The target is a bacterial Tox-MPTase4 domain-containing protein.

Target sequence: MRSAVHKSIEFRDKLRAQKKGDGAFESGLGKFEGDPARDYYGSGKDSHPAEWQAIIDDLKANGVEIKYREGNLAYSPEKGRPGQMILDPDASYSALKHEYQHYLDDKANGHPGFSEYLKNQDFQAEMEINAYNKEIELANELELLKKMN

Starting binder sequence: QGFFPFANSLEKKLRFVRKIKRLLEDNGVDASGIDVTLDSMDELMDLVERSPKVDVTQVMEVYARV

Here is the predicted structure of the unmutated complex.
């Protein structure tokens, strides 16, 4: 099923339209509907065990606190230091890559703090677009591998 | 997915800040001296992160309902 990548494309395109100034996108973590890539590709530990572990190792090496919470997945920024990764241990690899991209962007931004992201809608939108692009890249790569086999 | 909340209006952003202040106070963490402003959010989040009485997942739940 290609529904997981369609959701990522849809949300990315809505965010791009919103950055052009329409301001209509409604917020809410619950509005992004869980982890559809889980239904298609399974748990990331099963589908991509080495890649999953490499992300975990990188987060730990860089001082990101990992808190395991079934049914929850997010990167929470902190001012002046690496944030927290709230990690559903059964999340898809696609969902983990999404939140890992938030960490990479936050690190590249110099850990400016939650208030800076909250104040700057374009900043938030660009970070979410980056994360959805990583999910789209993964989905396209997996579809190509499927066709080659 | 993603925690990075995307609130598109100042009213919704301030409502979120006010609700986090309320969350802290409802759980016995003193936030009475912190004004409801966007800049205050870093101080409120520092209290969330340092207090054993609240957790970031509760912040996520508040955000989802804003």
């Amino acid at each position: 099923m290609r529904s997981a990548v369609h959701k990522s494309i849809e949300f990315r395109d809505k965010l791009r339209a919103q950055k052009k100034g329409d301001g209509a996108f409604e917020s809410g973590l619950g509005k992004f509907e869980g982890d559809p890539a889980r239904d298609y590709y399974g748990s990331g530990k099963d589908s991509h065990p080495a890649e999953w572990q490499a992300i975990i190792d990188d987060l730990k090496a860089n001082g990101v606190e990992i808190k395991y919470r079934e049914g929850n997945l997010a990167y929470s920024p902190e001012k002046g230091r690496p944030g927290q990764m709230i990690l559903d241990p059964d999340a898809s690899y696609s969902a983990l890559k999404h939140e890992y991209q938030h960490y990479l962007d936050d690190k590249a931004n110099g850990h400016p703090g939650f208030s800076e992201y909250l104040k700057n809608q374009d900043f938030q939108a660009e970070m979410e677009i980056n994360a959805y692009n990583k999910e789209i890249e993964l989905a396209n790569e997996l579809e190509l591998l499927k066709k080659m086999n | 997915q993603g925690f990075f909340p995307f609130a598109n209006s100042l009213e919704k952003k301030l409502r979120f800040v006010r609700k986090i202040k309320r969350l802290l106070e409802d759980n016995g963490v003193d936030a009475s001296g912190i004004d409801v402003t966007l800049d205050s959010m870093d101080e409120l989040m520092d209290l969330v992160e340092r207090s054993p009485k609240v957790d970031v997942t509760q912040v996520m739940e508040v955000y989802a309902r804003v």

All structures and binding outcomes here are computed predictions, not measurements.

## Candidate 1

Suppose L38I/D42K were present. Would predicted binding be poorer?

Result: Yes, far poorer, with no reliable placement of the binder. In the baseline (the best design so far), binder Leu38 rests against target Leu118 and Lys119, while binder Asp42 hydrogen-bonds to target Ser115 and the Phe114–Ser115 backbone. Lysine probably cannot accept those bonds, though either replacement could be responsible.

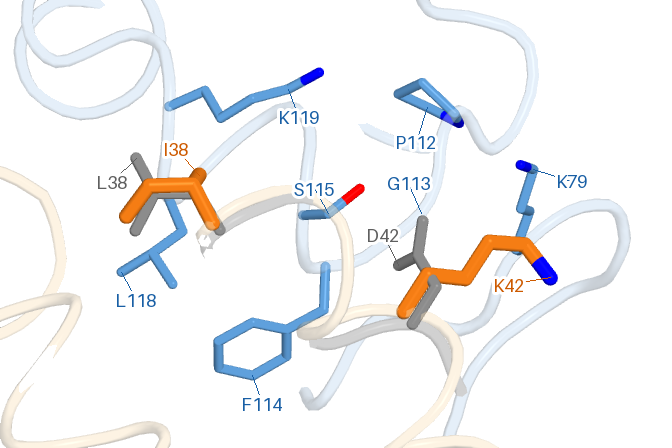
L38I/D42K overlaid on the earlier pose near target Phe114, Ser115 and Leu118, with old side chains gray, new ones orange and target residues blue. In every panel, a dashed line is a polar contact in that particular model; the text follows the consensus of the predictions, so the two can differ.

## Candidate 2

How does D39V affect predicted affinity?

Result: Predicted affinity decreases sharply, and the binder's position becomes uncertain. Binder Asp39 forms a salt bridge with target Lys119. Uncharged valine cannot, which likely explains the loss.

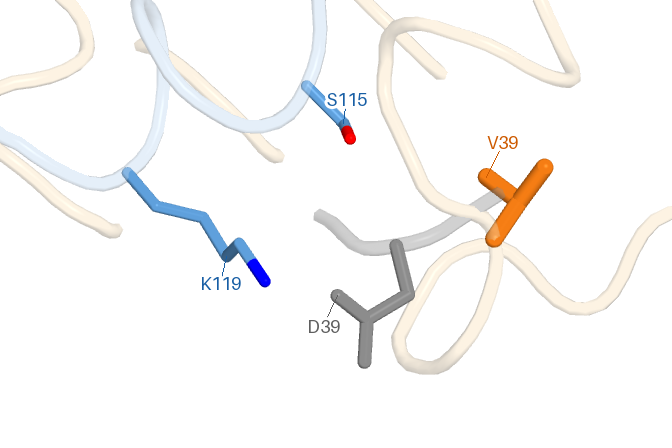
D39V overlaid on the earlier pose beside target Ser115 and Lys119.

## Candidate 3

Does the F16V/V66L variant gain or lose predicted affinity?

Result: Neither; predicted affinity is about unchanged, and the baseline stays. The smaller Val16 gives up contact with target Phe114, but binder Tyr63 now reaches that ring, perhaps compensating. Binder position 66 only grazes the target as valine and makes no lasting contact as leucine.

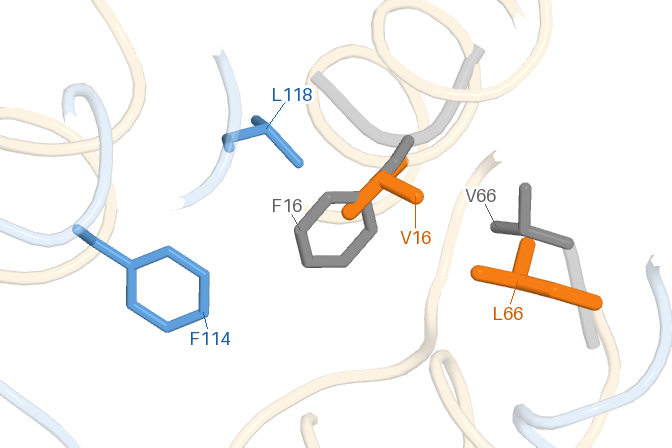
F16V/V66L with target Phe114 and Leu118.

## Candidate 4

What does V56L/A64R do to predicted affinity?

Result: It raises predicted affinity, and both replacements enter the baseline. In the binder's third helix, Val56 touches target Ile86, and the longer Leu56 also reaches Ser76 and Gln84. Fuller coverage of these strands may help. Binder Arg64, like the alanine before it, only brushes the target.

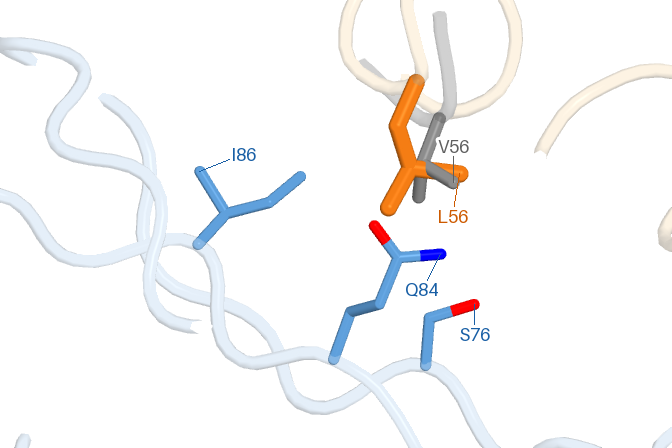
V56L with target Ser76, Gln84 and Ile86.

## Candidate 5

Is the binder predicted to be worse than the baseline after P5N/K12L?

Result: No, it is predicted to bind better, and both replacements are kept. In the binder's opening loop, Pro5 lies against target Gly30, Gln124 and Glu128. Asn5 instead hydrogen-bonds to the target's Leu29 backbone, and binder Phe6 gains a backbone bond to target Gln121. These may outweigh the bond to target Ser27 lost with Lys12.

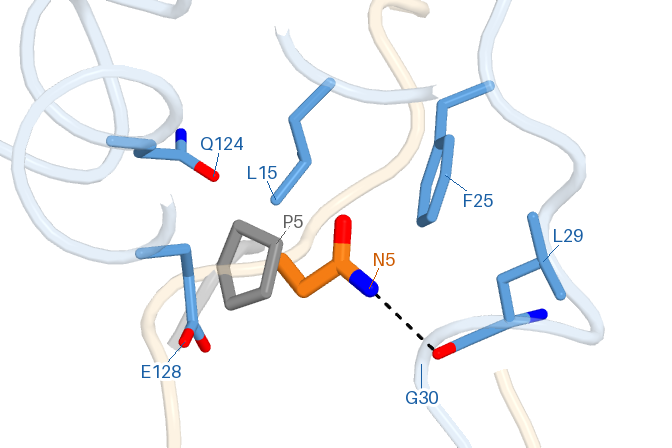
P5N with target Leu29, Gly30, Gln124 and Glu128.

## Candidate 6

Suppose F3R were present. Would the modelled binder be a poorer one?

Result: Yes, much poorer, and the model cannot settle on a placement. Binder Phe3 nestles against target Ala74, Ser76 and Phe114. This uncharged patch presumably suits an aromatic ring better than charged arginine.

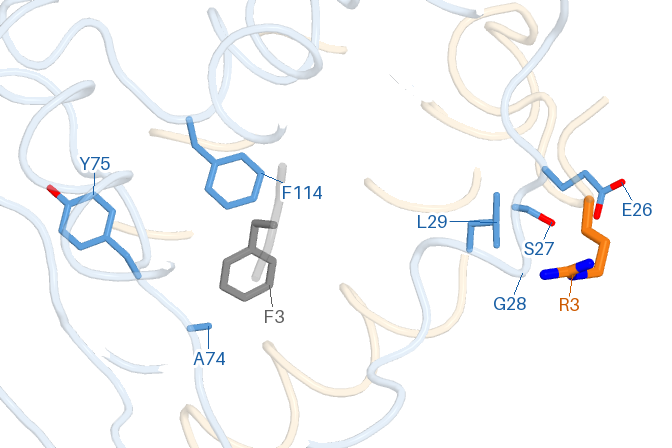
F3R overlaid on the earlier pose near target Ala74, Tyr75 and Phe114.

## Candidate 7

What effect does Q1M/M45L have on computed affinity?

Result: There is no discernible predicted effect, so neither is kept. Binder Met1 retains glutamine's backbone bond to target Glu99 and adds contacts, including Glu33 and His98, without apparent benefit. Binder Leu45 touches target Phe114 as methionine does, a like-for-like hydrophobic exchange.

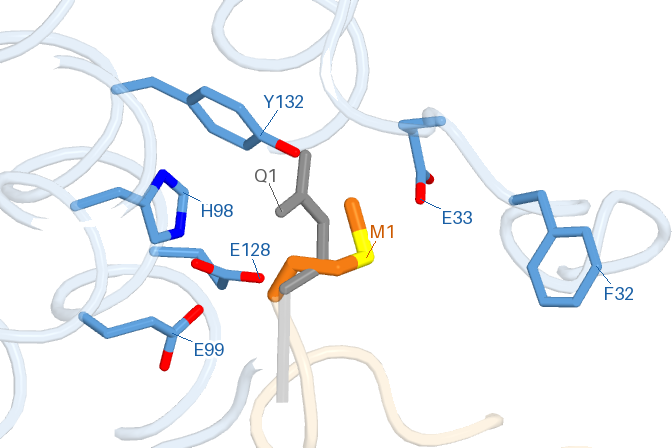
Q1M with target Glu33, His98 and Glu99.

## Candidate 8

Does L12T/M45Y gain or lose affinity in the model?

Result: It loses much predicted affinity and is dropped. Binder Tyr45 trades methionine's contact with target Phe114 for a hydrogen bond to Ser76, and binder Asn5 and Phe6 lose their recently gained bonds. Tyrosine may be too bulky or polar here. Binder Thr12 makes no lasting target contact but could share the blame.

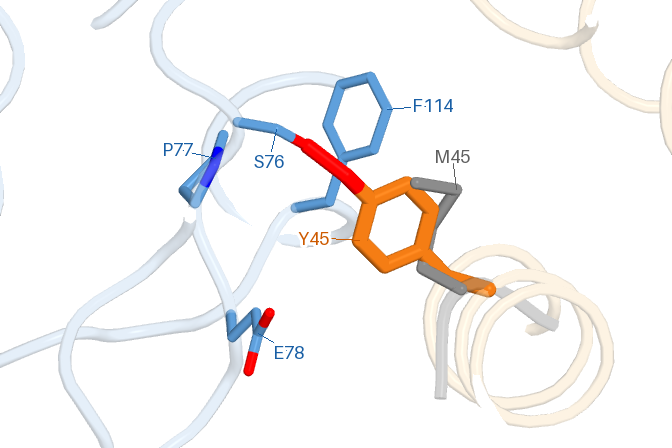
M45Y with target Ser76 and Phe114.

## Candidate 9

What does D39Y/V66T do to expected affinity?

Result: It greatly reduces expected affinity, leaving no dependable pose and the baseline unchanged. Binder Val66 hardly meets the target, whereas replacing Asp39 again removes the salt bridge to target Lys119. That charge pair seems valuable despite the like-charged target Glu116 nearby.

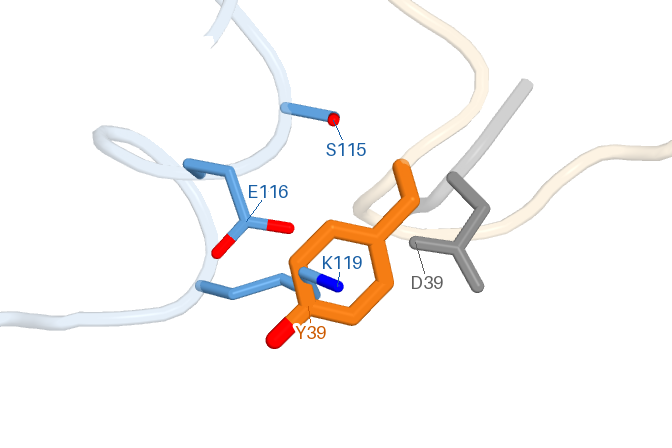
D39Y overlaid on the earlier pose beside target Glu116 and Lys119.

## Candidate 10

Is predicted binding worse than the baseline's after E49H?

Result: No, predicted binding is better, and His49 is carried forward. Glu49, in the binder's second helix, pairs with target Arg81 but sits near the acidic Glu65 and Glu78. Histidine hydrogen-bonds to target Ser76 and Glu78, and through its backbone to Gln84. Less repulsion and the new bonds plausibly outweigh the lost salt bridge.

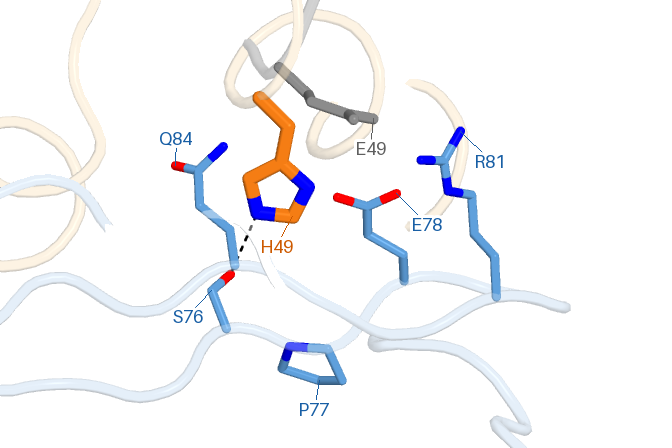
E49H with target Ser76, Glu78, Arg81 and Gln84.

## Candidate 11

Suppose L56V/R64A were present. Would the binder be predicted to fare worse?

Result: No, predicted binding is about as good, and the baseline stands. Binder Val56 touches target Ser76 and Ile86 just as leucine now does, while Ala64 loses a backbone bond to target Lys31. Undoing candidate 4 costs little, so its benefit may depend on the surrounding sequence.

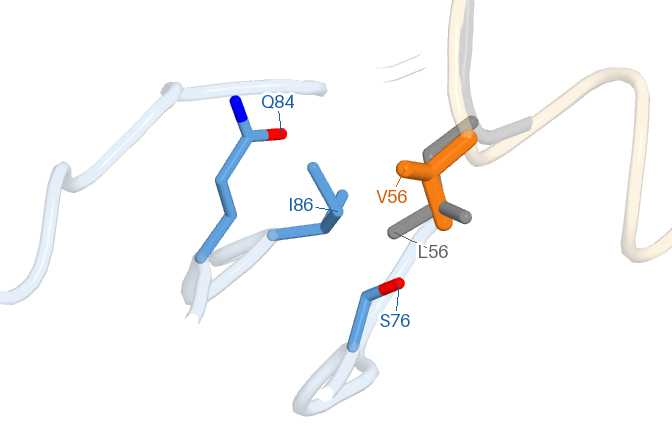
L56V with target Ser76, Gln84 and Ile86.

## Candidate 12

How does Q1N/R64A affect modelled affinity?

Result: Modelled affinity is essentially unaffected, and neither is adopted. Binder Asn1 exchanges backbone bonds to target Leu73 and Glu99 for one to Glu128 and contact with His98. Binder Ala64 again lacks the bond to target Lys31. Both positions appear tolerant.

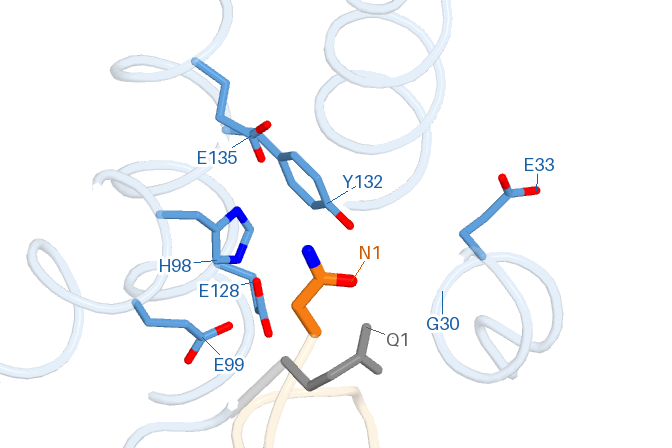
Q1N with target His98, Glu99 and Glu128.

## Candidate 13

Does N5P/H49E gain or lose computed affinity?

Result: It loses a great deal of computed affinity and is set aside. Binder Pro5 meets target Phe114 and Leu118 but lacks asparagine's hydrogen bond, currently to target Gln18. Binder Glu49 regains target Arg81 but forfeits histidine's bonds and crowds the like-charged Glu78. Given candidate 10, position 49 probably explains part of the loss.

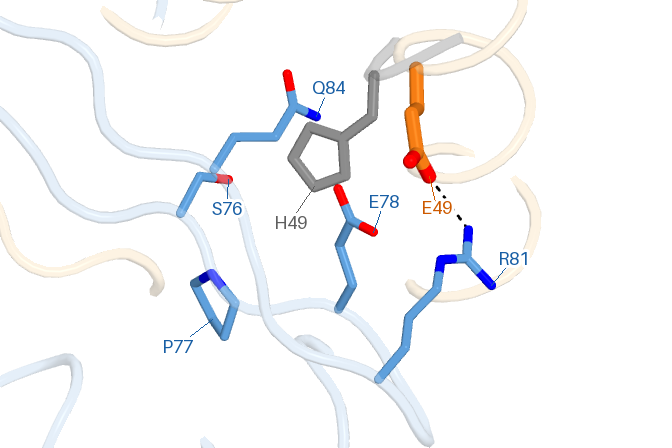
H49E with target Ser76, Glu78, Arg81 and Gln84.

## Candidate 14

What does F4N/L38Y do to affinity in the prediction?

Result: It reduces predicted affinity markedly, and the baseline stays. The binder shifts, with Asn4 bonding to target His102 and Glu128 in place of phenylalanine's contact with Phe114 and backbone bonds to Gln121 and Gln124. Binder Tyr38 keeps leucine's partners, target Leu118 and Lys119. The disturbed opening loop is a plausible cause, but neither replacement is tested alone.

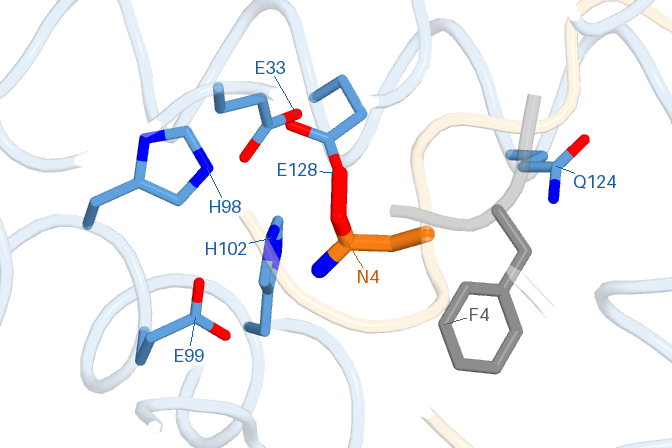
F4N, with the old binder overlaid on the new pose, near target His102, Gln124 and Glu128.

## Candidate 15

Is the binder expected to be worse than the baseline after A7M/L56T?

Result: No, it is expected to bind better, and both replacements are retained. Binder Ala7 touches target Phe25, whereas Met7 reaches Leu118 and makes a backbone bond to Gln121. Binder Thr56 gives up contact with target Ser76, keeps Ile86 and hydrogen-bonds to Gln84. Binder Phe3 also returns to target Ala74, Ser76 and Phe114. Either replacement may contribute.

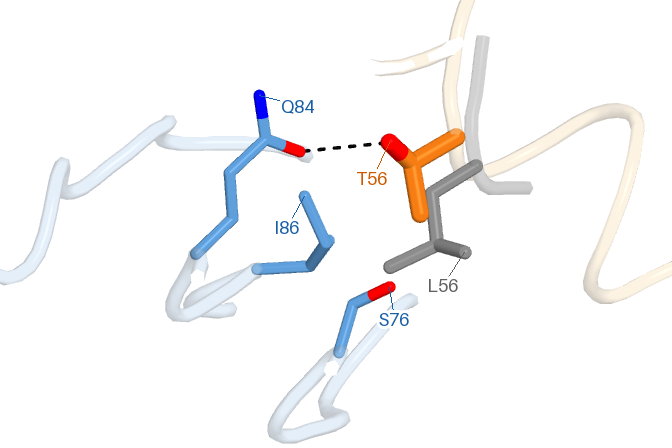
L56T with target Ser76, Gln84 and Ile86.

## Candidate 16

Suppose N5D/T56M were present. Would predicted binding suffer?

Result: Yes, predicted binding is poorer, so the baseline holds. Binder Asp5 loses asparagine's bond, now to the target's Gly28 backbone, and brings negative charge near target Glu128. Binder Met56 still touches target Ile86 but loses the Gln84 bond. Either change could account for the decline.

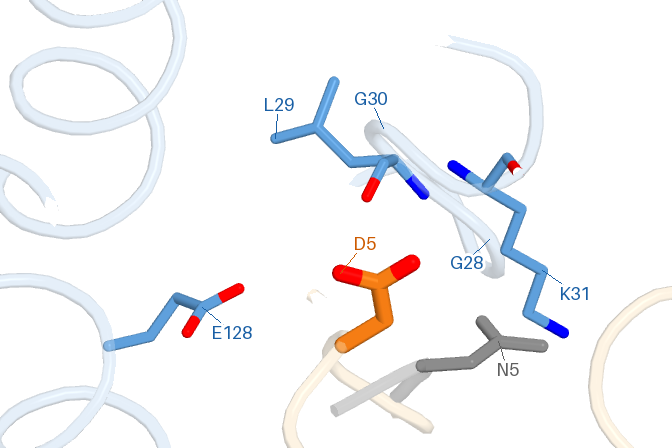
N5D with target Gly28, Lys31 and Glu128.

## What the target wants

The best design is candidate 15, carrying P5N/A7M/K12L/E49H/V56T/A64R. It is predicted to bind far better than the starting binder, with a confidently modelled interface.

Final binder sequence: QGFFNFMNSLELKLRFVRKIKRLLEDNGVDASGIDVTLDSMDELMDLVHRSPKVDTTQVMEVYRRV

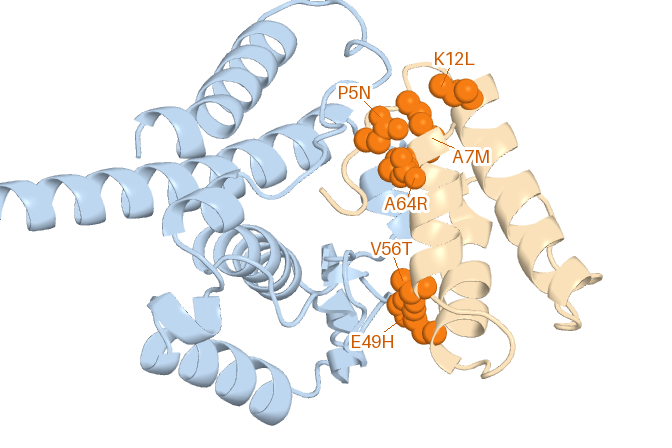
The final complex, with the target pale blue, the binder pale orange and side chains that differ from the start as orange spheres.

The predictions favor hydrophobic cover for target Phe114 and Leu118, supplied by binder Phe3, Met7, Leu38, Met41 and Met45. Binder Phe6, never replaced, lies against target Leu15, Phe25 and Leu29. Among polar residues, they favor an acid at binder position 39 for target Lys119, and histidine at 49 for target Ser76, Glu78 and Gln84. Paired replacements suggest, less firmly, keeping binder Phe4, Asp42 for the bonds around target Ser115, a neutral hydrogen-bond donor at 5, and a small polar residue at 56 for target Gln84.

The predictions argue against arginine at binder position 3, uncharged residues at 39 and glutamate at 49. Lysine at 42, tyrosine at 45 and proline or aspartate at 5 are also suspect. Binder positions 1 and 64 appear more forgiving.